# Designing a minibinder for an actinomycete core-binding domain

The binder covers a surface of loops, strands and neighboring helices on a core-binding (CB) domain-containing protein from an Actinomycetota bacterium. Hydrophobic side chains lie there among arginines, lysines and exposed backbone. All structures and binding effects described here come from computation rather than experiment.

Target sequence: MAPAPWDPENPLEFEATHPYVRTFWTAYVGPSAVADYLRLVRAAEKDSAIKRPRSLASLARHQLARVTKQGLEVRMTVPPLSVAQVMRLTPSVRRMHAAWRIQHPR

Starting binder, 94 residues: NKRVRFVGDDDDDGAENQFFQVIAQLSPEEQEFALELLEMIDSEEDRARLKAIFKKYSKKKLKKAFKKLFKLKKKNGGFKSASEFVNAFKKLVQ

The two are predicted to dock like this:
């Protein structure tokens, strides 16, 4: 049984609360950054004010948030980790990621 | 993408608005540095001092000073405290 190929031209994006984000983005950026990201997404959805979290620099570095002239914007959907990002994961997490890709063809 | 509102965003002293207008014009690396500096501020006194600087000076002066501050960080390895960073920024913007 051949695994389904990953299509880099049309990658799936995930809702911020998706298990992929909680598993693999947490492994890549750390649990504090993902928790802060989710708090930002919830505040943006409710159009409510939130205290500035400590992970903004990390979220901007990893393009989950961006600086604009009007303020900070946050992604409402999250792309899969790039090949370069996956290579920074531990070997065991990389194997989990590969298994996930096989189970979730586009 | 959606804009995030922070507590104090509607503060009409203009400091928060000017901050984002200035750092939006910087490179991604400089923007990350700016956000790291905000994370470093741990006292209301230093926060107020930084706000006062952003209220007092033009965007052009603030941008130029921030680029110089980034060069200092690269040369010297960073700042030891929020007060050190705010003091340095104030000198560079004057």
């Amino acid at each position: 049984m051949a695994p389904a190929p990953w299509d880099p031209e049309n990658p799936l994006e995930f809702e911020a609360t998706h298990p992929y984000v909680r598993t693999f983005w947490t492994a890549y950026v750390g649990p504090s950054a993902v928790a802060d990201y989710l708090r930002l997404v919830r505040a943006a959805e409710k159009d409510s004010a939130i205290k500035r979290p400590r992970s903004l620099a990390s979220l901007a570095r990893h393009q989950l948030a961006r600086v604009t002239k009007q303020g900070l914007e946050v992604r409402m959907t999250v792309p899969p980790l790039s090949v370069a990002q996956v290579m920074r994961l531990t070997p065991s997490v990389r194997r989990m990621h590969a298994a996930w890709r096989i189970q979730h063809p586009r | 993408n959606k804009r995030v509102r922070f507590v104090g965003d509607d503060d009409d002293d203009g400091a928060e608005n000017q901050f984002f207008q200035v750092i939006a014009q910087l490179s991604p690396e400089e923007q990350e540095f700016a956000l790291e500096l905000l994370e470093m501020i741990d006292s209301e006194e230093d926060r107020a001092r930084l706000k006062a600087i952003f209220k007092k000076y033009s965007k052009k002066k603030l941008k130029k000073a921030f680029k110089k501050l980034f060069k200092l960080k690269k040369k010297n390895g960073g700042f030891k405290s929020a007060s050190e960073f705010v003091n340095a920024f104030k000198k560079l913007v004057q």

The binder's N-terminal loop runs between the target's D47–R52 loop and its L72–V74 strand. Binder helix 1 lies against target V67–L72, and helix 2 faces target R54–R61. Each variant is compared with the parent sequence, the best design up to that point.

## Variant 1: R3Q

Q: What does R3Q do in the binder's N-terminal loop?

A: It is predicted to leave binding about the same, and the parent sequence stays. R3 hydrogen-bonds to the backbone of target Q70, whereas Q3 rests against target Q70 and E73. Neither the positive charge nor that hydrogen bond appears essential.

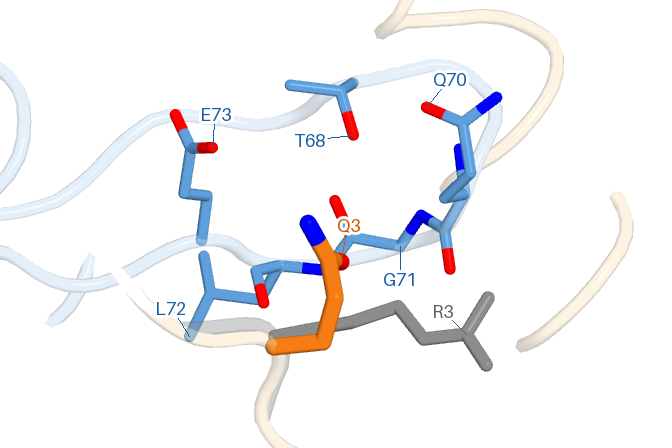
R3Q near target Q70 and E73, with the old side chain gray, the new one orange and target residues blue. Here and below, any dashes link polar atoms that lie close in one sampled model; the text counts only contacts that most of the models share.

## Variant 2: F6W

Q: How does F6W, a larger aromatic ring in the same loop, fare?

A: F6W is predicted to diminish binding and is dropped. F6 nestles among target L40, I50, R52, L56 and L72. The tryptophan gives up L40 and I50 and picks up K51 and P53, while binder F20 loses target G71 and L72. The larger ring probably cannot settle into the same hydrophobic pocket.

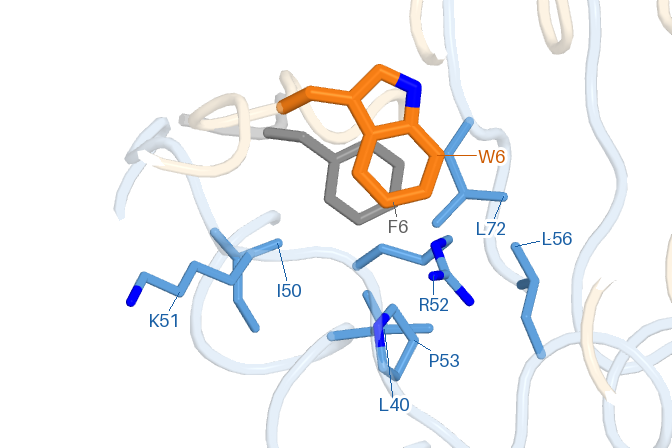
F6W with target L40, I50, R52, L56 and L72.

## Variant 3: V4I/F20H

Q: What follows from V4I/F20H, in the loop and helix 1?

A: The pair is computed to be strongly unfavorable and is discarded. No reliable bound arrangement emerges. In the parent sequence, V4 touches target L40 and V74, and F20 covers target G71 and L72. Isoleucine may crowd the first site, or histidine may be too polar for the second, but the effects cannot be separated.

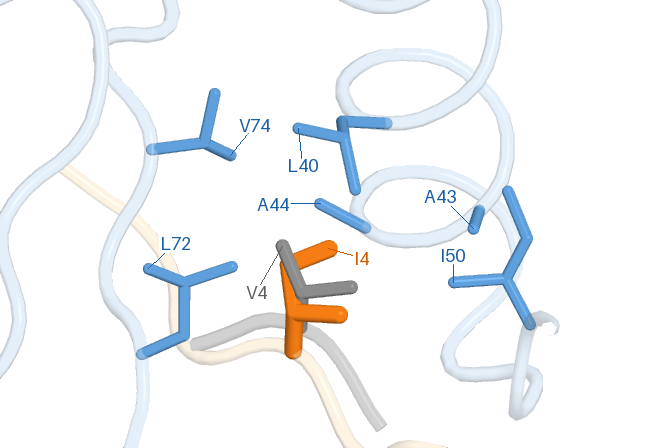
V4I with target L40, A44, L72 and V74.

## Variant 4: A24L/E32M/E36R

Q: How do helices 1 and 2 respond to A24L/E32M/E36R?

A: These mutations are predicted to diminish binding sharply, leaving the binder's placement uncertain, and none is kept. A24 sits against target T68 and K69, where leucine may not fit. E32 and E36 both form salt bridges with target R61. The variant removes those acids and adds a positive charge that could repel R61, though no single mutation can be blamed.

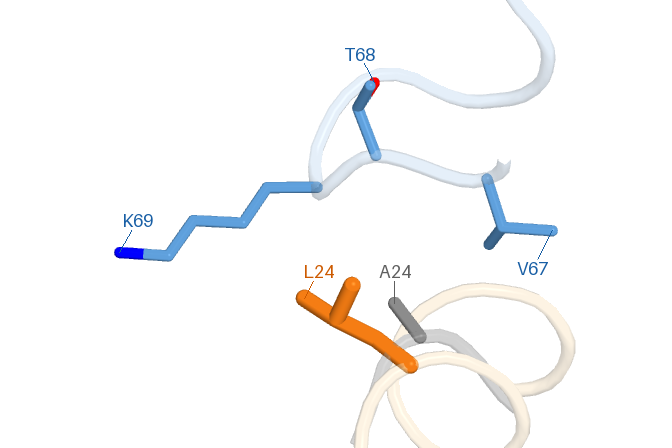
A24L with target V67, T68 and K69.

## Variant 5: F6V/L35V

Q: What happens when F6V/L35V shortens side chains in the loop and helix 2?

A: The result is computed to be highly unfavorable, so the parent sequence stands. The model finds no dependable complex. F6 normally fills its pocket, and L35 lies against target L56, A57 and V67. Valine is hydrophobic too, but may lack the reach at either position.

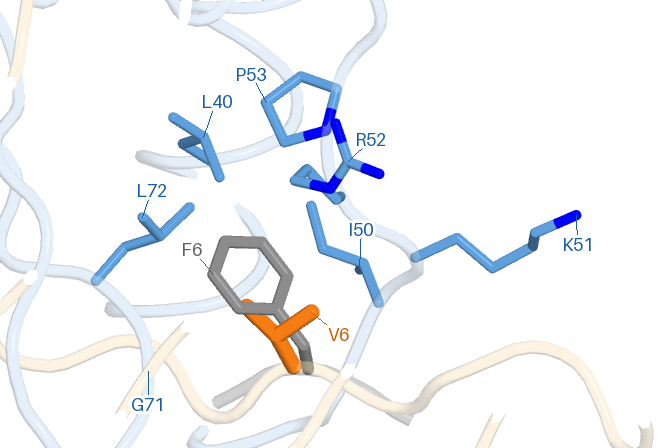
F6V with target L40, I50, R52 and L72.

## Variant 6: F6S/E32D/E36R

Q: What is the effect of F6S/E32D/E36R?

A: It is predicted to diminish binding severely and is set aside. The binder again lacks a well-defined position. Serine replaces the pocket-filling ring with a small polar group, while the acids facing target R61 are shortened in one case and reversed in charge in the other. Any of these could contribute.

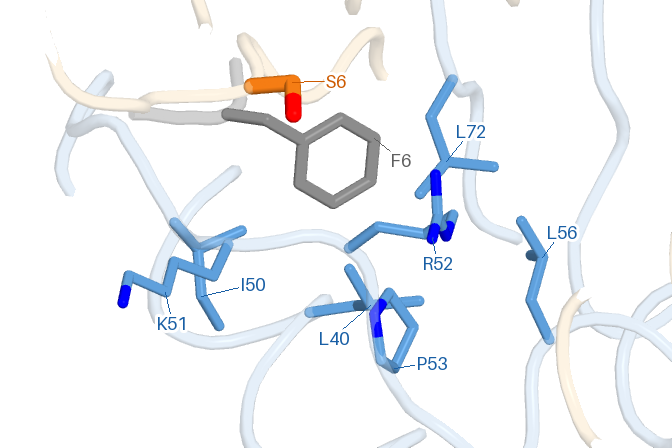
F6S with target L40, I50, L56 and L72.

## Variant 7: F20L

Q: What does F20L do in helix 1?

A: Leucine is computed to be unfavorable, and F20 stays. The phenylalanine lies over target G71 and L72, but L20 only grazes target V67. New contacts from binder V4, A24 and Q31 evidently do not compensate. Glycine has no side chain, so a flat ring may be especially suited to covering this patch.

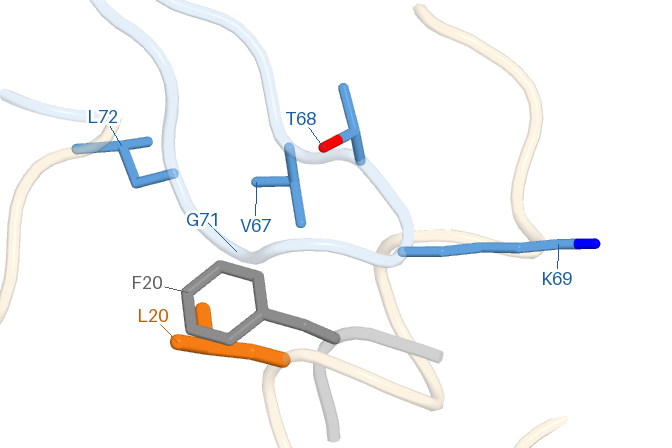
F20L with target V67, G71 and L72.

## Variant 8: F6Y/E32W

Q: How does F6Y/E32W compare with the parent sequence?

A: It is predicted to diminish binding and is not adopted. Of the pocket contacts, Y6 retains only target L72, and binder F20 comes away from target G71 and L72. W32 leans on target A60 and R61 without a salt bridge. Tyrosine's hydroxyl may suit the pocket poorly, although the accompanying mutation leaves that uncertain.

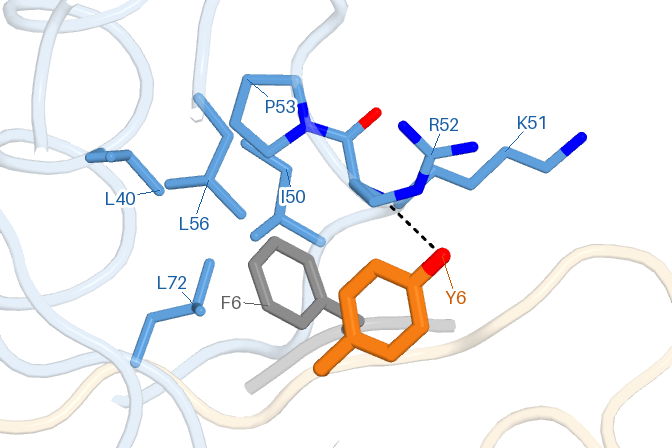
F6Y with target L40, I50, L56 and L72.

## Variant 9: F20M/A24D

Q: What comes of F20M/A24D, a turn apart on helix 1?

A: The combination is computed to be very unfavorable and is dropped. No trustworthy binding geometry results. Methionine removes the ring over target G71 and L72, and aspartate puts a charge where alanine fits against target T68 and K69. Lost packing and a partly buried acid are both plausible causes.

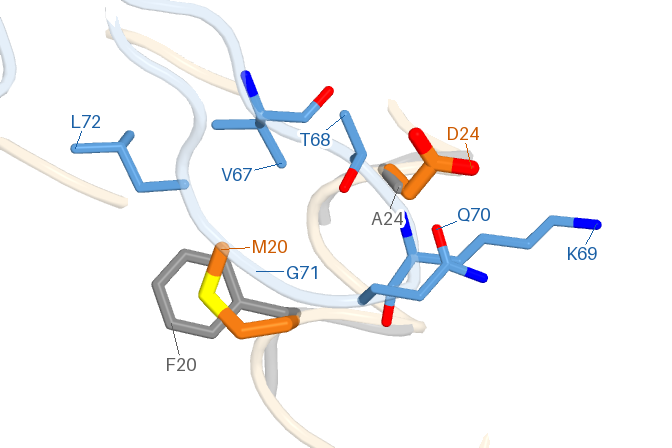
F20M/A24D laid onto the parent sequence's pose, with target T68, K69, G71 and L72.

## Variant 10: V7A

Q: What does V7A do in the N-terminal loop?

A: V7A is predicted to boost binding and enters the parent sequence. V7 touches target A49, I50 and K51. Alanine loses that packing but keeps the backbone hydrogen bond to I50. The contacts do not explain the gain, though they suggest that the valine's packing is dispensable.

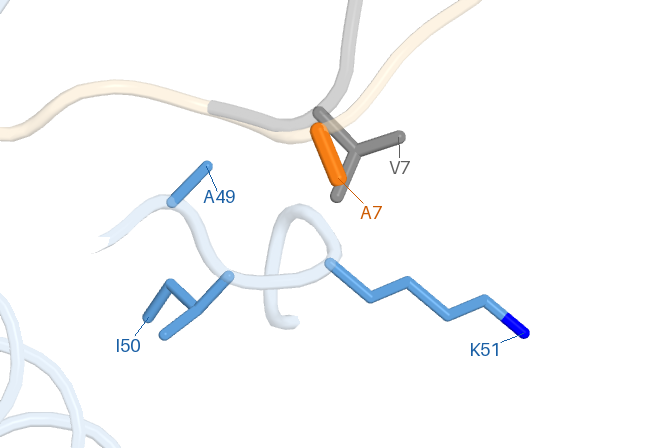
V7A with target A49, I50 and K51.

## Variant 11: F6Q

Q: How does F6Q fare in this background?

A: Glutamine is computed to be strongly unfavorable, so F6 remains. This mutation alone leaves the model without a credible complex. A flexible polar amide is probably a poor substitute for a ring among target L40, I50, L56 and L72, which points to F6 as an anchor.

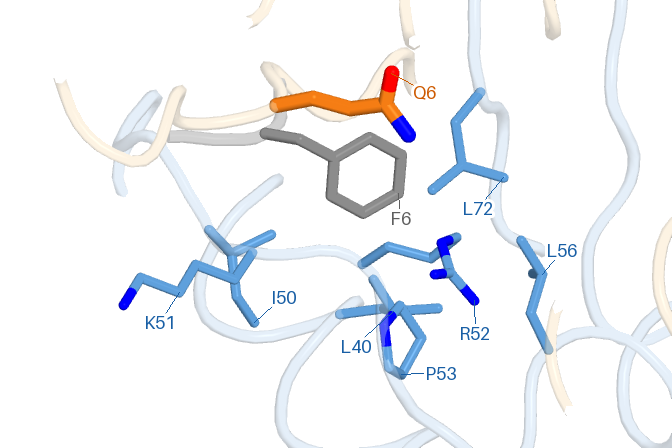
F6Q with target L40, I50, L56 and L72.

## Variant 12: D12E/E39N

Q: What follows from D12E/E39N, in the loop and helix 2?

A: Together they are predicted to boost binding, and both are carried forward. Position 12 makes no lasting target contact with either acid. E39 touches target R54 and hydrogen-bonds to the backbone of L56 and A57, whereas N39 bonds to the backbone of target P53 and R54. The shorter side chain may suit this loop better, but its share of the gain is not isolated.

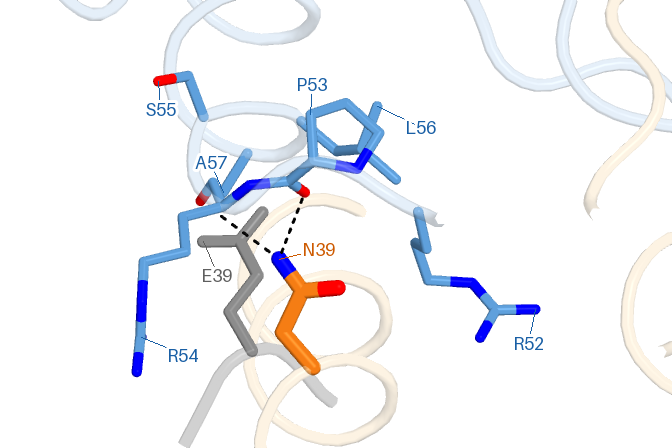
E39N with target P53, R54, L56 and A57.

## Variant 13: N17M/N39D

Q: What happens with N17M/N39D, which changes helix 1 and revisits position 39?

A: This pair is computed to be favorable and updates the parent sequence. N17 only brushes target K69, while M17 settles against target Q70. D39 packs along target R54, S55 and L56, makes a backbone hydrogen bond to R54, and restores the bonds to the L56 and A57 backbone. A short carboxylate is well suited to accepting hydrogen bonds at the start of a helix, although M17 may also contribute.

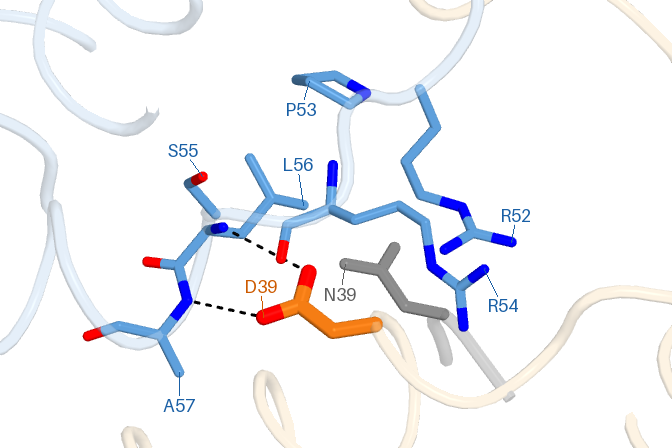
N39D with target R54, S55, L56 and A57.

## Variant 14: A7M

Q: What does the longer side chain of A7M do?

A: Its computed effect is neutral, and A7 stays. Methionine regains the packing on target A49, I50 and K51 and preserves the backbone bond to I50. Small size therefore cannot be the whole reason for alanine's predicted advantage over valine. One possibility is that this position prefers side chains without valine's branch next to the backbone.

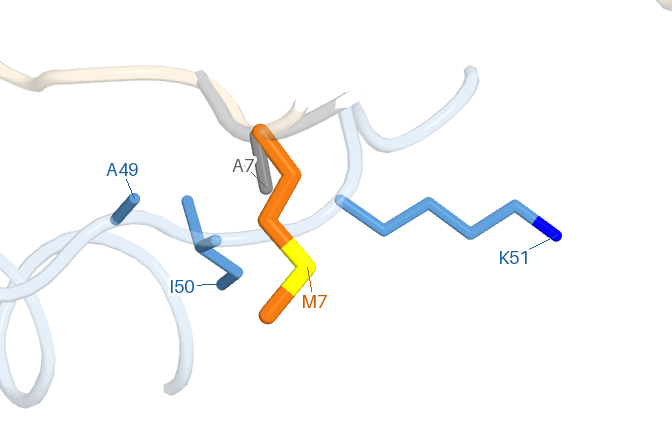
A7M with target A49, I50 and K51.

## Variant 15: N1S/F19Y/Q25E

Q: How does N1S/F19Y/Q25E, at the N-terminus and in helix 1, fare?

A: The set is predicted to boost binding and joins the parent sequence. N1 rests on target E73 and V74, whereas S1 hydrogen-bonds to E73 and touches the target's W6. F19 and Q25 have no persistent target contacts, but Y19 skims target R52 and E25 forms a salt bridge with target K69. Binder E16 also regains its salt bridge to R52, while F6 loses target L56. The new polar contacts may help, but credit belongs to the set.

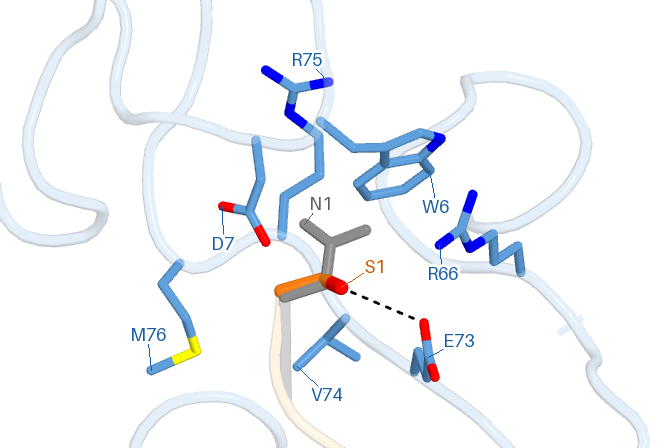
N1S with target W6, E73 and V74.

## Variant 16: R3Q/E32L

Q: What is the effect of R3Q/E32L?

A: Predicted binding hardly changes, and neither mutation is kept. Q3 touches target Q70, as R3 now does, and adds a hydrogen bond to target E73. L32 trades the salt bridge with target R61 for packing on A60 and R61. Since R3Q alone is neutral in variant 1, the bridge looks replaceable, though the mutations could offset each other.

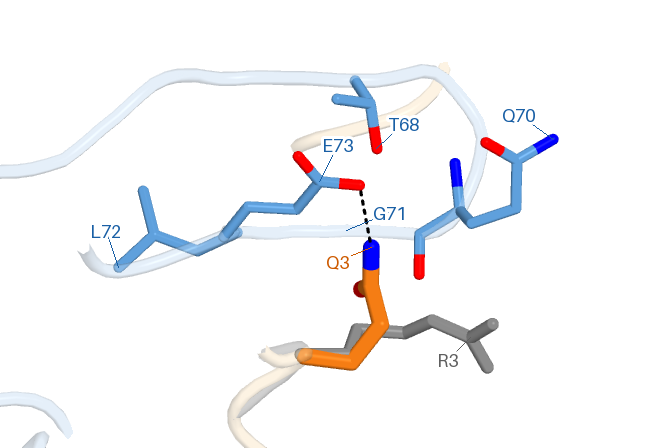
R3Q with target Q70 and E73.

## Variant 17: E25L

Q: What does E25L do in helix 1?

A: It is computed to make little difference, and E25 stays. Leucine loses the salt bridge with target K69 and finds no stable contact in its place. That bridge thus seems to add little, and is unlikely to explain the gain in variant 15.

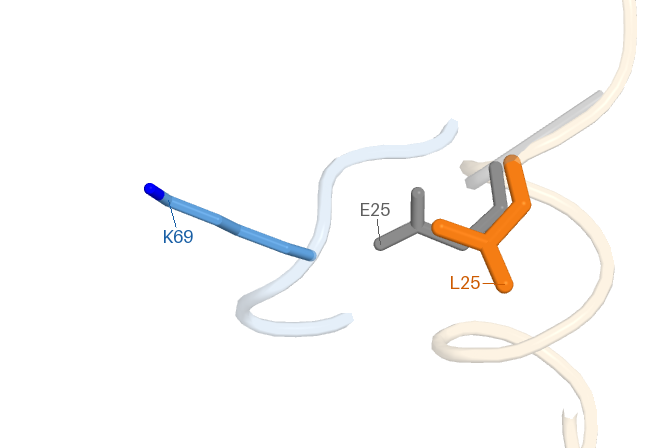
E25L with target K69.

## The resulting design

The best design is variant 15, which carries N1S/V7A/D12E/N17M/F19Y/Q25E/E39D relative to the start. It is predicted to bind far better than the starting binder, and its interface is modelled with confidence.

Final binder: SKRVRFAGDDDEDGAEMQYFQVIAELSPEEQEFALELLDMIDSEEDRARLKAIFKKYSKKKLKKAFKKLFKLKKKNGGFKSASEFVNAFKKLVQ

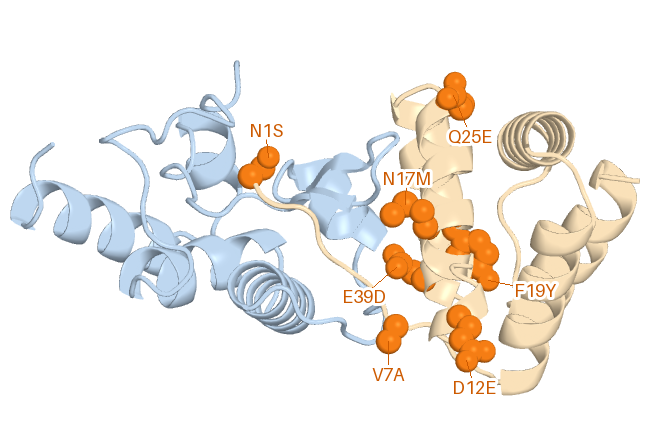
The final complex, with the target pale blue, the binder pale orange and side chains that differ from the start as orange spheres.

## What this target wants from a binder

The predictions favor phenylalanine at binder positions 6 and 20. F6 occupies the pocket around target L40, I50 and L72, where both tryptophan and glutamine diminish predicted binding. F20 covers target L56, V67, G71 and L72 in the final model, and leucine is a poorer substitute. Binder V4, A24 and L35 supply nearby hydrophobic packing and are sensible to keep, although they are changed only in combinations.

Backbone hydrogen bonds from binder positions 2, 4, 5 and 7 hold the N-terminal loop to target V74, L72 and I50. At position 7, the predictions favor alanine over valine and tolerate methionine. At position 39, the best design has aspartate against the backbone of target R54–A57, a mutation that arrives together with M17.

Binder positions 3 and 25, and probably 32, are more permissive, so a visible salt bridge need not be an important one. The predictions argue most clearly against changing either phenylalanine, and more tentatively against bulk or charge at binder position 24 or an arginine at position 36, facing target R61.